# Mutating a minibinder against an OmpR/PhoB-type protein

The target was an OmpR/PhoB-type domain-containing protein from Enterobacterales, and the binder was a 65-residue minibinder.

Target sequence: MYVDTVSVVTESKFIDINGKGIIDYGSEVSVDCCMNKIHFHNKRLTININEKQKRLVMCLFNDVNRKQDIIKVVWYENHKGISDNNYHQLIHKFRTLLNEFKIPVGIIKTINRYGLRLDTSLLRSPLNNICSDRFNGYHQADR

Starting binder sequence: EPDELTEKEAREFIEGTKKDMPKDFEQKGPEYNLEDFLLNYGLESEEDLEKYRPMIEKVFEEVKQ

Predicted starting complex, target first:
């Protein structure tokens, strides 16, 4: 019995874009590939993402960092028609989404003319805890 | 190839932002579009901001019309 999977192989990495598991990156963040969600554990925050954003996150979690390799994974079905600007708009849209939820966009680092890397050190910042307003989002269930 | 960012790249990025995120484009003006463009291309220094500001201001006004 064959398992029907779709896997994308870069030069050095393997990404199963049809994988339905949860992938962790350290203790700070995970992606739910079944439900298309990112969990930011220290912020107790879950955001919804689309399929391309999911594949982008799968790349970064597995150290697929080169622009052309990311393009091959995210646009697996037709990556050869994808322009540099399509790539840049995906990253810009993802940063905009992160900013809307007050996730530091600096966790996504662009390396000019090369690609992208993940840096989750800002997710451990005490500043994020200080920015929590006790009047906003405080545990009402305890009352 | 070269590290220099081009007017073509800026135009394509700003036009793409206008198309895909028009509220962001309209609300944020040229300064934010400069910062977004440079951030997306991995250039974050004050030197880069000043270097590319005239190009971005020109392109933003052309795209806004």
């Amino acid at each position: 019995m064959y398992v029907d999977t779709v896997s994308v192989v870069t030069e050095s990495k393997f990404i199963d874009i049809n994988g339905k598991g949860i992938i962790d990156y350290g203790s700070e963040v995970s992606v739910d590939c079944c439900m298309n969600k990112i969990h930011f554990h220290n912020k107790r925050l879950t955001i919804n993402i689309n399929e391309k954003q999911k594949r982008l996150v799968m790349c970064l979690f597995n150290d697929v960092n080169r622009k052309q390799d990311i393009i091959k994974v995210v646009w697996y079905e037709n990556h050869k028609g994808i322009s540099d600007n399509n790539y840049h708009q995906l990253i810009h849209k993802f940063r905009t989404l992160l900013n809307e939820f007050k996730i530091p966009v600096g966790i996504i680092k662009t390396i000019n003319r090369y690609g992208l890397r993940l840096d989750t050190s800002l997710l451990r910042s005490p500043l994020n805890n200080i920015c929590s307003d006790r009047f906003n989002g405080y545990h009402q269930a305890d009352r | 190839e070269p590290d220099e960012l081009t007017e073509k790249e800026a135009r394509e990025f700003i036009e793409g932002t206008k198309k895909d995120m028009p509220k962001d484009f309209e609300q944020k003006g040229p300064e934010y579009n400069l910062e977004d463009f440079l951030l997306n291309y991995g250039l974050e220094s004050e030197e880069d901001l000043e270097k590319y500001r005239p190009m971005i201001e020109k392109v933003f006004e052309e795209v806004k019309q």

The site centred on a helical stretch of the target bearing Asn85, His88, Gln89, His92, Lys93, Arg95 and Thr96. Nearby lay Thr110, in a strand, and Asn112 and Arg113, in a loop. The binder met this surface with its first and third helices and adjoining loops.

All structures and binding outcomes here were computed, not measured. Each mutant was built on and compared with the best design so far, called the parent. Mutations always refer to the binder.

## Glu4Asn, Thr17Gln and Asp24His

Glu4, in the opening loop, had made a backbone hydrogen bond to target Arg113. Thr17 in helix 1 had rested against target His92, and Asp24 in helix 2 had grazed Thr96. Relative to the parent, this mutant was predicted to bind far worse. It could not be placed reliably on the target. The longer glutamine may have crowded His92, but any of the mutations could have been responsible.

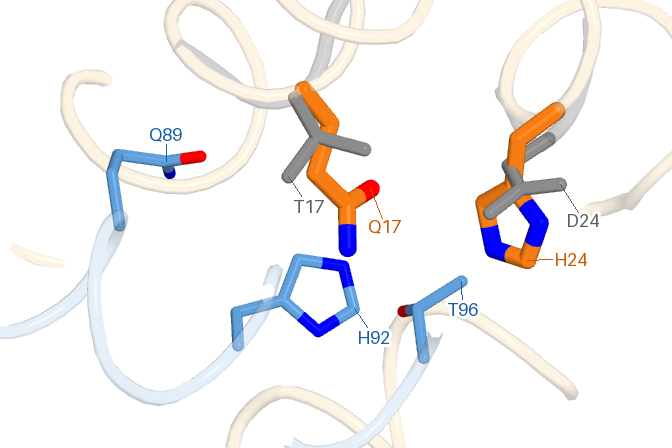
Thr17Gln and Asp24His overlaid on the parent's pose near target Gln89, His92 and Thr96, with old side chains gray, new ones orange and target residues blue. Only one of the repeated predictions is pictured each time, with dashes for its possible hydrogen bonds; the text follows the consensus of the predictions, so the two can differ.

## Asn40Ile

Asn40, in helix 3, had lain against target His88 and hydrogen-bonded to both its backbone and its side chain. For predicted binding, Asn40Ile was very harmful, and no dependable complex emerged. Isoleucine is similar in size but has no amide to donate or accept hydrogen bonds, so the loss of those bonds was the likely cause.

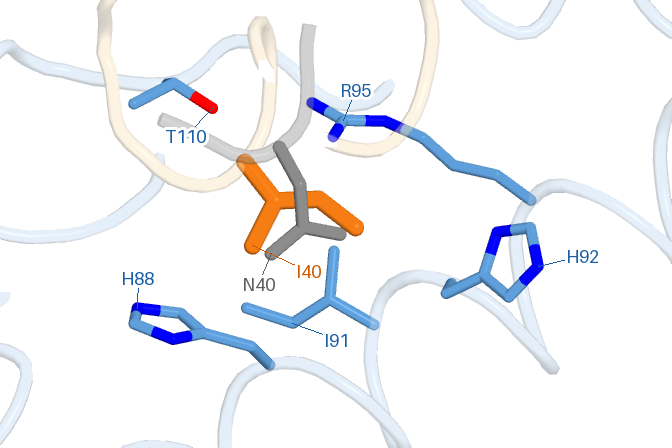
Asn40Ile beside target His88, Ile91, His92, Arg95 and Thr110.

## Asn40Asp and Tyr41Asp

These neighbours in helix 3 had both engaged target His88, Asn40 through hydrogen bonds and Tyr41 through close contact. With both changed to aspartate, the modelled interaction was strongly disfavoured, and the binder's position became uncertain. Aspartate keeps asparagine's shape but loses its hydrogen-bond donor. The mutant also lost an aromatic ring and gained adjacent negative charges, and these effects could not be separated.

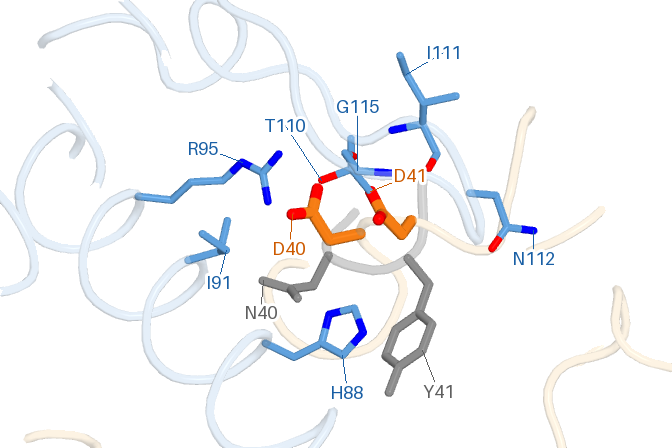
Asn40Asp and Tyr41Asp overlaid on the parent's pose near target His88, Arg95 and Thr110.

## Leu39Arg

Leu39, in helix 3, had leaned on target Arg95. The sequence containing Leu39Arg was expected to bind about as tightly as the parent, and it was not kept. The arginine still touched Arg95, reached target Val105 and made a backbone hydrogen bond to Thr110. It also brought a positive charge close to that of Arg95, so repulsion may have cancelled the benefit of the added contacts.

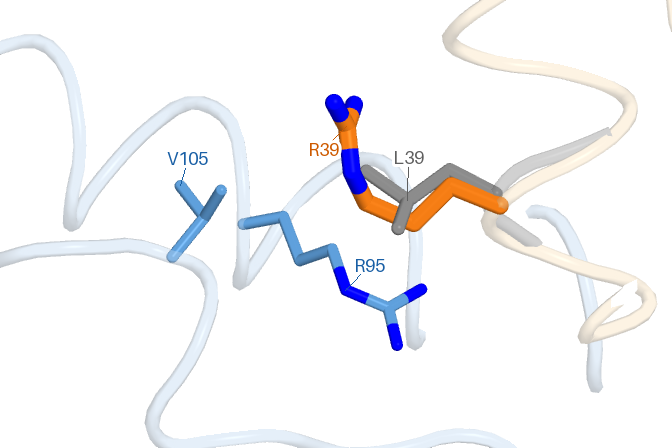
Leu39Arg beside target Arg95 and Val105.

## Leu43Ala

Leu43, in the loop after helix 3, had only brushed target Asn112. Judged against the parent, Leu43Ala greatly diminished predicted binding and left no trustworthy arrangement of the two chains. So light a contact did not explain so large a loss. The leucine's bulk may have supported the binder's own loop.

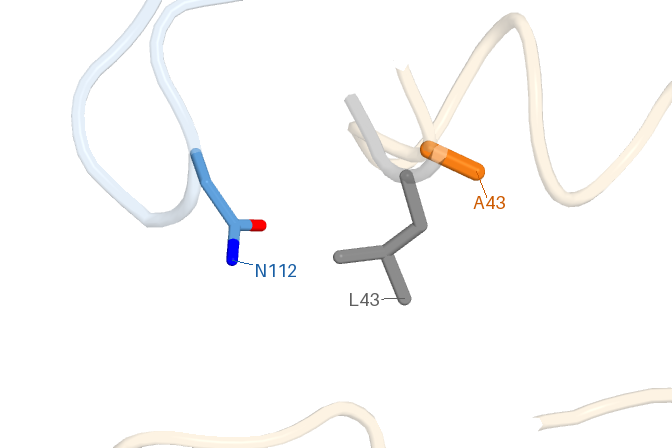
Leu43Ala beside target Asn112.

## Glu12Pro and Leu43Val

Glu12, in helix 1, had touched target Asn85 and made a backbone hydrogen bond to it, while Leu43 had sat at the edge of Asn112. The pair appeared highly unfavourable to computed binding, with no well-defined docking. Proline lacks a backbone NH and tends to disrupt helices, and valine shortens the side chain at 43. Either could have done the damage.

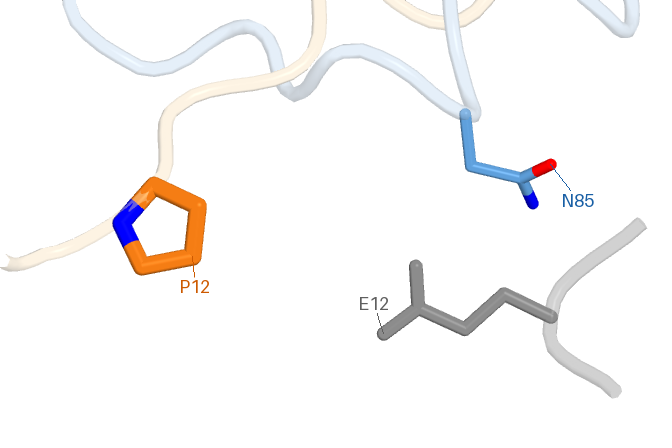
Glu12Pro overlaid on the parent's pose near target Asn85.

## Met21Ala and Asn40Val

Met21, in the loop after helix 1, had stretched across target His92, Lys93 and Thr96, and Asn40 had hydrogen-bonded to His88. Relative to the parent, this mutant was predicted to bind much worse, and its placement was unreliable. Valine, like isoleucine, could not replace the amide's bonds. Alanine probably gave up much of the methionine's contact, though its separate cost was unknown.

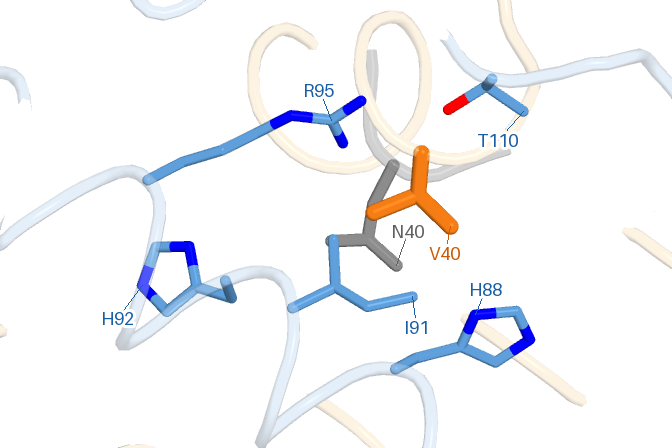
Asn40Val beside target His88, Ile91, His92, Arg95 and Thr110.

## Thr17His and Tyr41Phe

Thr17 had contacted target His92, and Tyr41 had contacted target His88. Together the mutations were very harmful to modelled binding, yielding no convincing complex. Histidine may have been too large at 17, as suspected for glutamine. Phenylalanine removed only the hydroxyl at 41, but without a single mutant that change could not be assumed harmless.

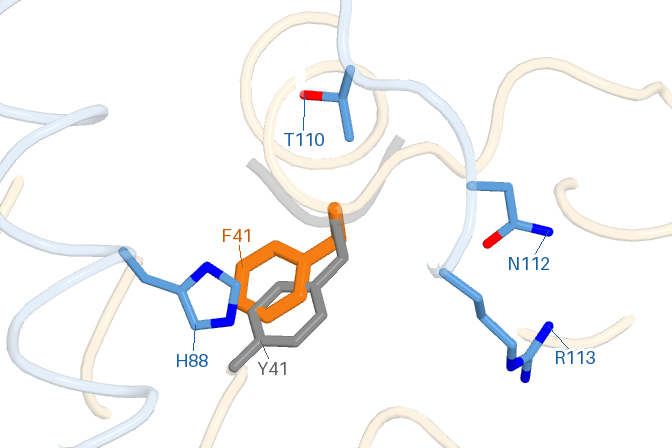
Tyr41Phe beside target His88, Thr110, Asn112 and Arg113.

## Leu43Asp

The parent's loop residue Leu43 had made only glancing contact with target Asn112. With aspartate there, the predicted interaction was heavily disfavoured, and the binder found no clear position. A negative charge might have seemed suited to nearby target Arg113, but the result, like that for alanine, suggested a need for a large, mostly nonpolar side chain.

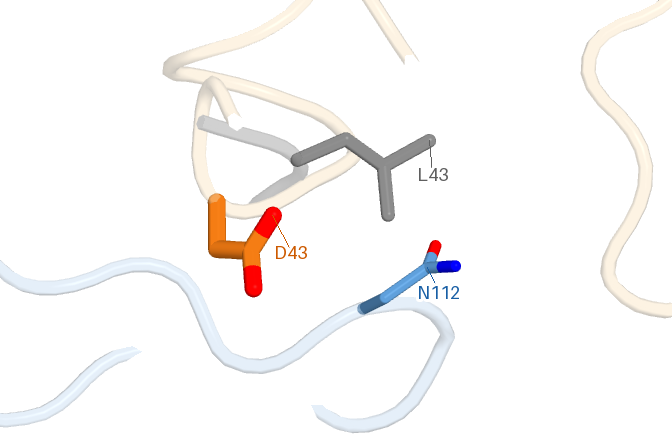
Leu43Asp overlaid on the parent's pose near target Asn112.

## Pro2Glu, Phe13Tyr and Leu39Tyr

Pro2 had made a backbone hydrogen bond to target Arg113, and Leu39 had touched Arg95. Phe13, in helix 1, had nestled against target His88 and His92, with backbone hydrogen bonds to Asn85 and Gln89. This sequence was expected to bind far more loosely, and its docking was unresolved. An added hydroxyl at 13 or a rigid ring at 39 may have fitted poorly, though Pro2Glu could also have contributed.

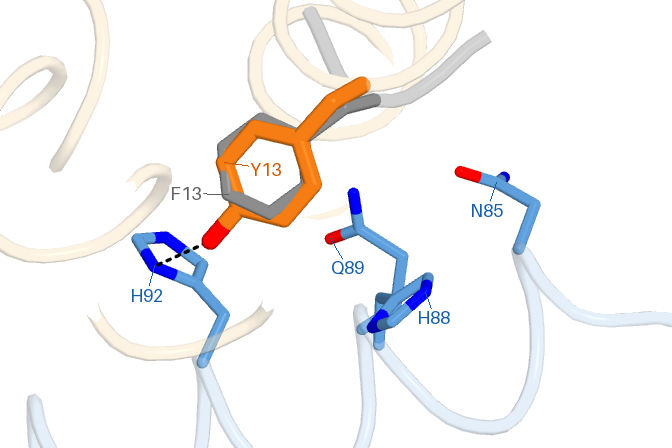
Phe13Tyr beside target Asn85, His88, Gln89 and His92.

## Glu12Ser, Gly42Arg and Leu43Glu

Glu12 had contacted target Asn85. In the loop after helix 3, Gly42 had skimmed target Thr110 and Asn112, and Leu43 had skimmed Asn112. Against the parent, these mutations sharply diminished computed binding, leaving no credible complex. Glycine permits turns that other residues resist, so arginine may have strained the loop. The charge at 43 and the serine at 12 were also possible causes.

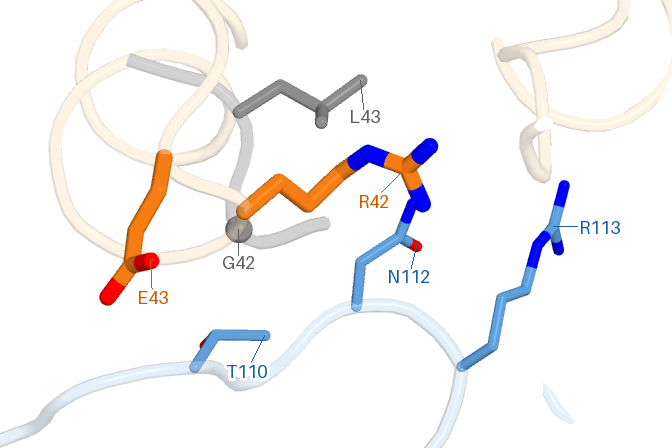
Leu43Glu and Gly42Arg beside target Thr110, Asn112 and Arg113.

## Glu12Asp and Leu39Met

Glu12 had lain against target Asn85 with a backbone hydrogen bond, and Leu39 had rested on Arg95. The pair appeared favourable to predicted binding, and the mutant became the parent.

Asp12 preserved the contacts with Asn85. Met39 kept Arg95, reached target Val105 and made a backbone hydrogen bond to Thr110. Arginine had made the same contacts, so methionine plausibly supplied that flexible reach without the repulsion. Asp12 may still have shared the credit.

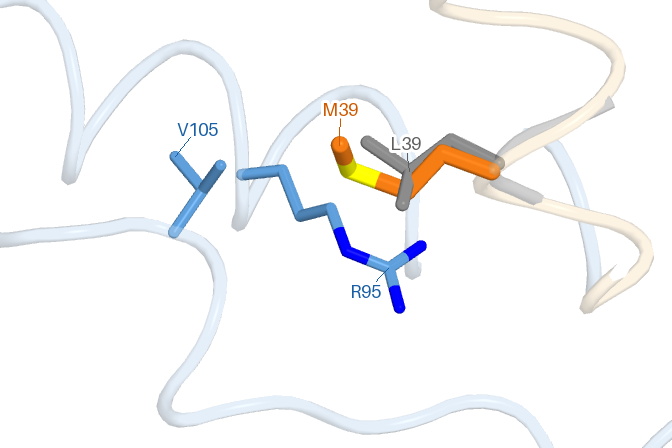
Leu39Met beside target Arg95 and Val105.

## Leu43Tyr

In the new parent, Leu43 had settled against target Asn112. Relative to that parent, Leu43Tyr was predicted to bind better, and it was carried forward. Tyrosine maintained the Asn112 contact and added a hydrogen bond to target Arg113. Its ring probably supplied the bulk that alanine and aspartate lacked, while its hydroxyl suited the polar loop of the target.

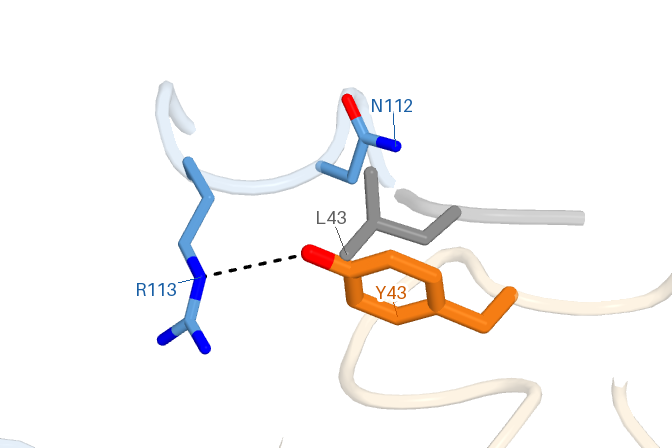
Leu43Tyr beside target Asn112 and Arg113.

## Asp3Tyr, Leu5Glu and Tyr43Asn

In the opening loop, Asp3 had made no consistent target contact and Leu5 had grazed target Arg113. Tyr43 had touched Asn112 and hydrogen-bonded to Arg113. For modelled binding, the combination was severely harmful, and the binder could not be positioned with confidence. Losing the ring fitted the earlier results for small residues at 43, although the other mutations may have mattered too.

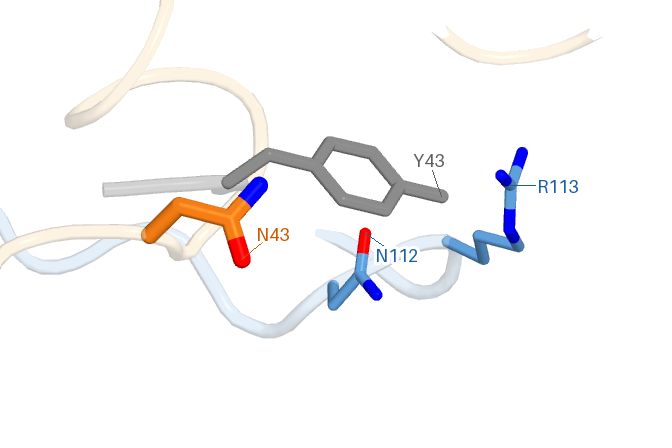
Tyr43Asn beside target Asn112 and Arg113.

## Glu35Tyr, Asp36Tyr and Gly42Leu

In helix 3, Glu35 had lacked a stable target contact and Asp36 had abutted target His92. Gly42 had lightly touched Thr110 and Asn112. In this mutant, the computed interaction was strongly disfavoured, with no reliable binding geometry. Every mutation added bulk, so crowding near His92 or strain in the loop was plausible, but no single cause was isolated.

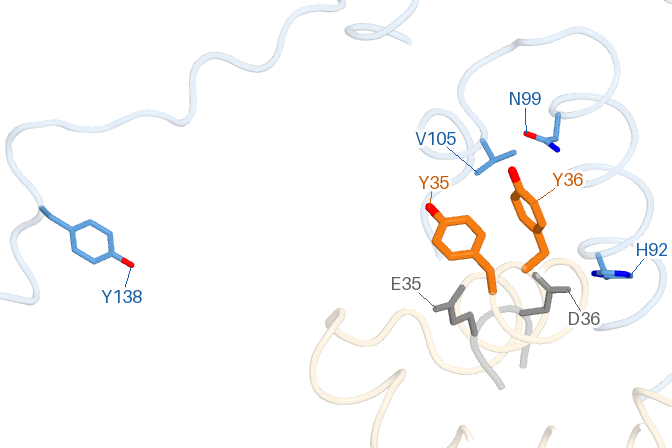
Asp36Tyr and Glu35Tyr with target His92, Asn99, Val105 and Tyr138.

## Gly16Ser

Gly16, in helix 1, had just brushed target Asn85 and Gln89. The sequence containing Gly16Ser was predicted to bind much more loosely, and no dependable complex formed in the modelling. Glycine probably let the two helices approach so closely that even serine did not fit. A residue with little contact can matter for the space it leaves.

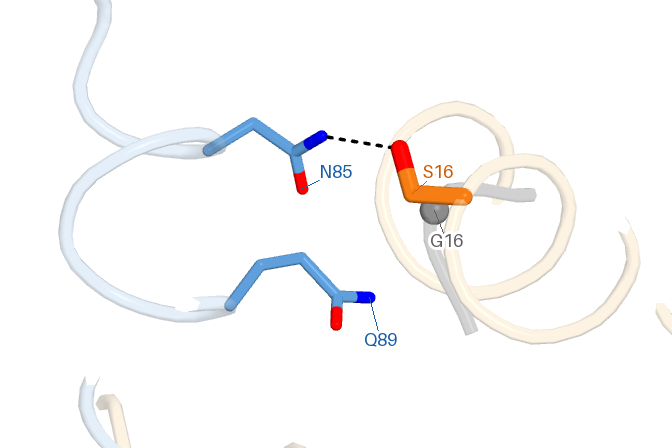
Gly16Ser beside target Asn85 and Gln89.

## Asp12Tyr and Asp36Glu

Asp12 had touched target Asn85 and made a backbone hydrogen bond to it, while Asp36 had sat against His92. Judged against the parent, the pair greatly reduced expected binding and left the docking uncertain. Tyrosine replaced a small acid with a large ring, and glutamate moved a charge one carbon further out. Either could have upset a close fit.

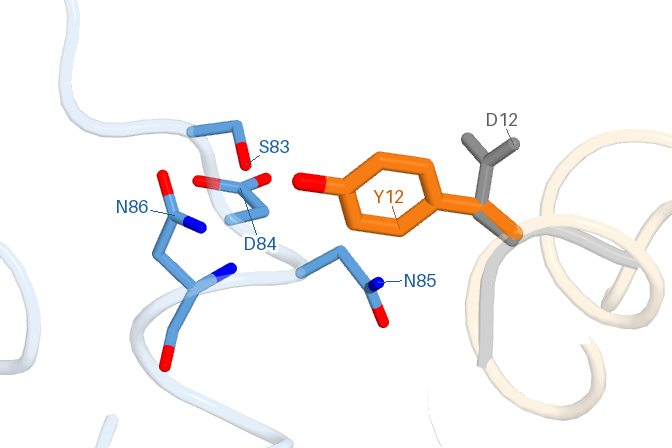
Asp12Tyr overlaid on the parent's pose near target Ser83, Asp84, Asn85 and Asn86.

## Thr17Ser, Asp20Ser and Tyr32Ala

In helix 1, Thr17 had rested on target His92 and Asp20 on Lys93. Tyr32, in helix 3, had made no lasting target contact. Together these mutations appeared favourable to predicted binding, and all were kept in the next parent.

Ser17 hydrogen-bonded to target His92 and made a backbone hydrogen bond to Gln89. Ser20 also hydrogen-bonded to Gln89, while Ala32 stayed out of contact. Small hydroxyl side chains seemed to suit this closely fitted polar face, though no mutation was tested alone.

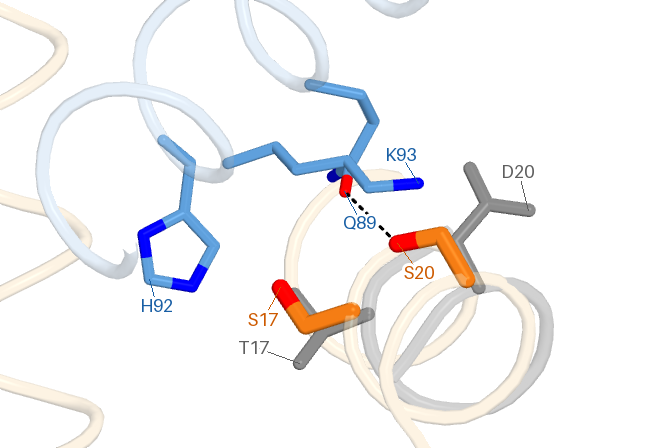
Thr17Ser and Asp20Ser beside target Gln89, His92 and Lys93.

## Tyr41Leu

Tyr41, in helix 3, had lain against target His88. Relative to the parent, Tyr41Leu was predicted to bind far worse, and it was dropped. Leucine still touched His88, and binder Ser17 even gained a hydrogen bond to target Gln89, so the contacts did not explain the loss. Tyrosine's shape or hydroxyl may have mattered, since the mutants carrying aspartate or phenylalanine here had also fared badly.

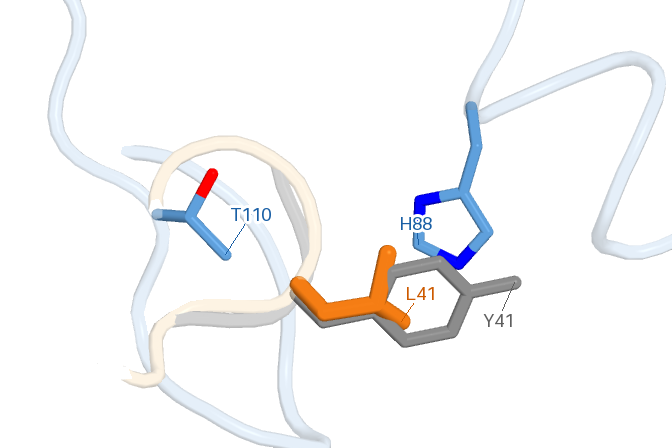
Tyr41Leu beside target His88 and Thr110.

## The final design

The best design carried Glu12Asp, Thr17Ser, Asp20Ser, Tyr32Ala, Leu39Met and Leu43Tyr. It was predicted to bind far better than the starting design, with a confidently modelled interface.

Final binder sequence: EPDELTEKEARDFIEGSKKSMPKDFEQKGPEANLEDFLMNYGYESEEDLEKYRPMIEKVFEEVKQ

In this complex, binder Asn40 also made a backbone hydrogen bond to target Thr110. Tyr43 still touched Asn112 but no longer hydrogen-bonded to Arg113, which formed a salt bridge with binder Asp3.

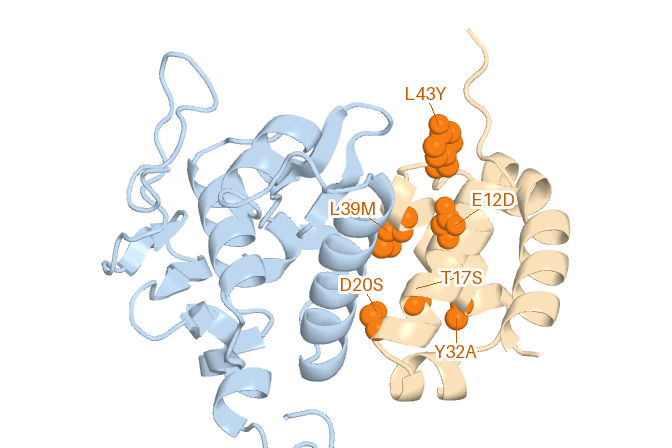
The final complex, with the target pale blue, the binder pale orange and side chains that differ from the start as orange spheres.

## What this target wants from a binder

The predictions favoured a close fit around target His88 and His92, carried by binder Phe13, Met21, Asp36, Asn40 and Tyr41. Single mutants gave the clearest support for a hydrogen-bonding amide at 40, tyrosine at 41, glycine at 16 and a large side chain, preferably tyrosine, at 43.

Mutations made in groups gave softer guidance. They favoured aspartate at 12 beside target Asn85, small hydroxyl residues at 17 and 20 facing Gln89, and a flexible, uncharged methionine at 39 spanning Arg95 and Val105.

The predictions argued against nonpolar residues at 40, leucine at 41, small or acidic residues at 43, and even a small side chain at 16. A positive charge facing target Arg95 brought no gain. Added bulk at 17, 36 or 42 was also suspect, though it was only tested alongside other mutations.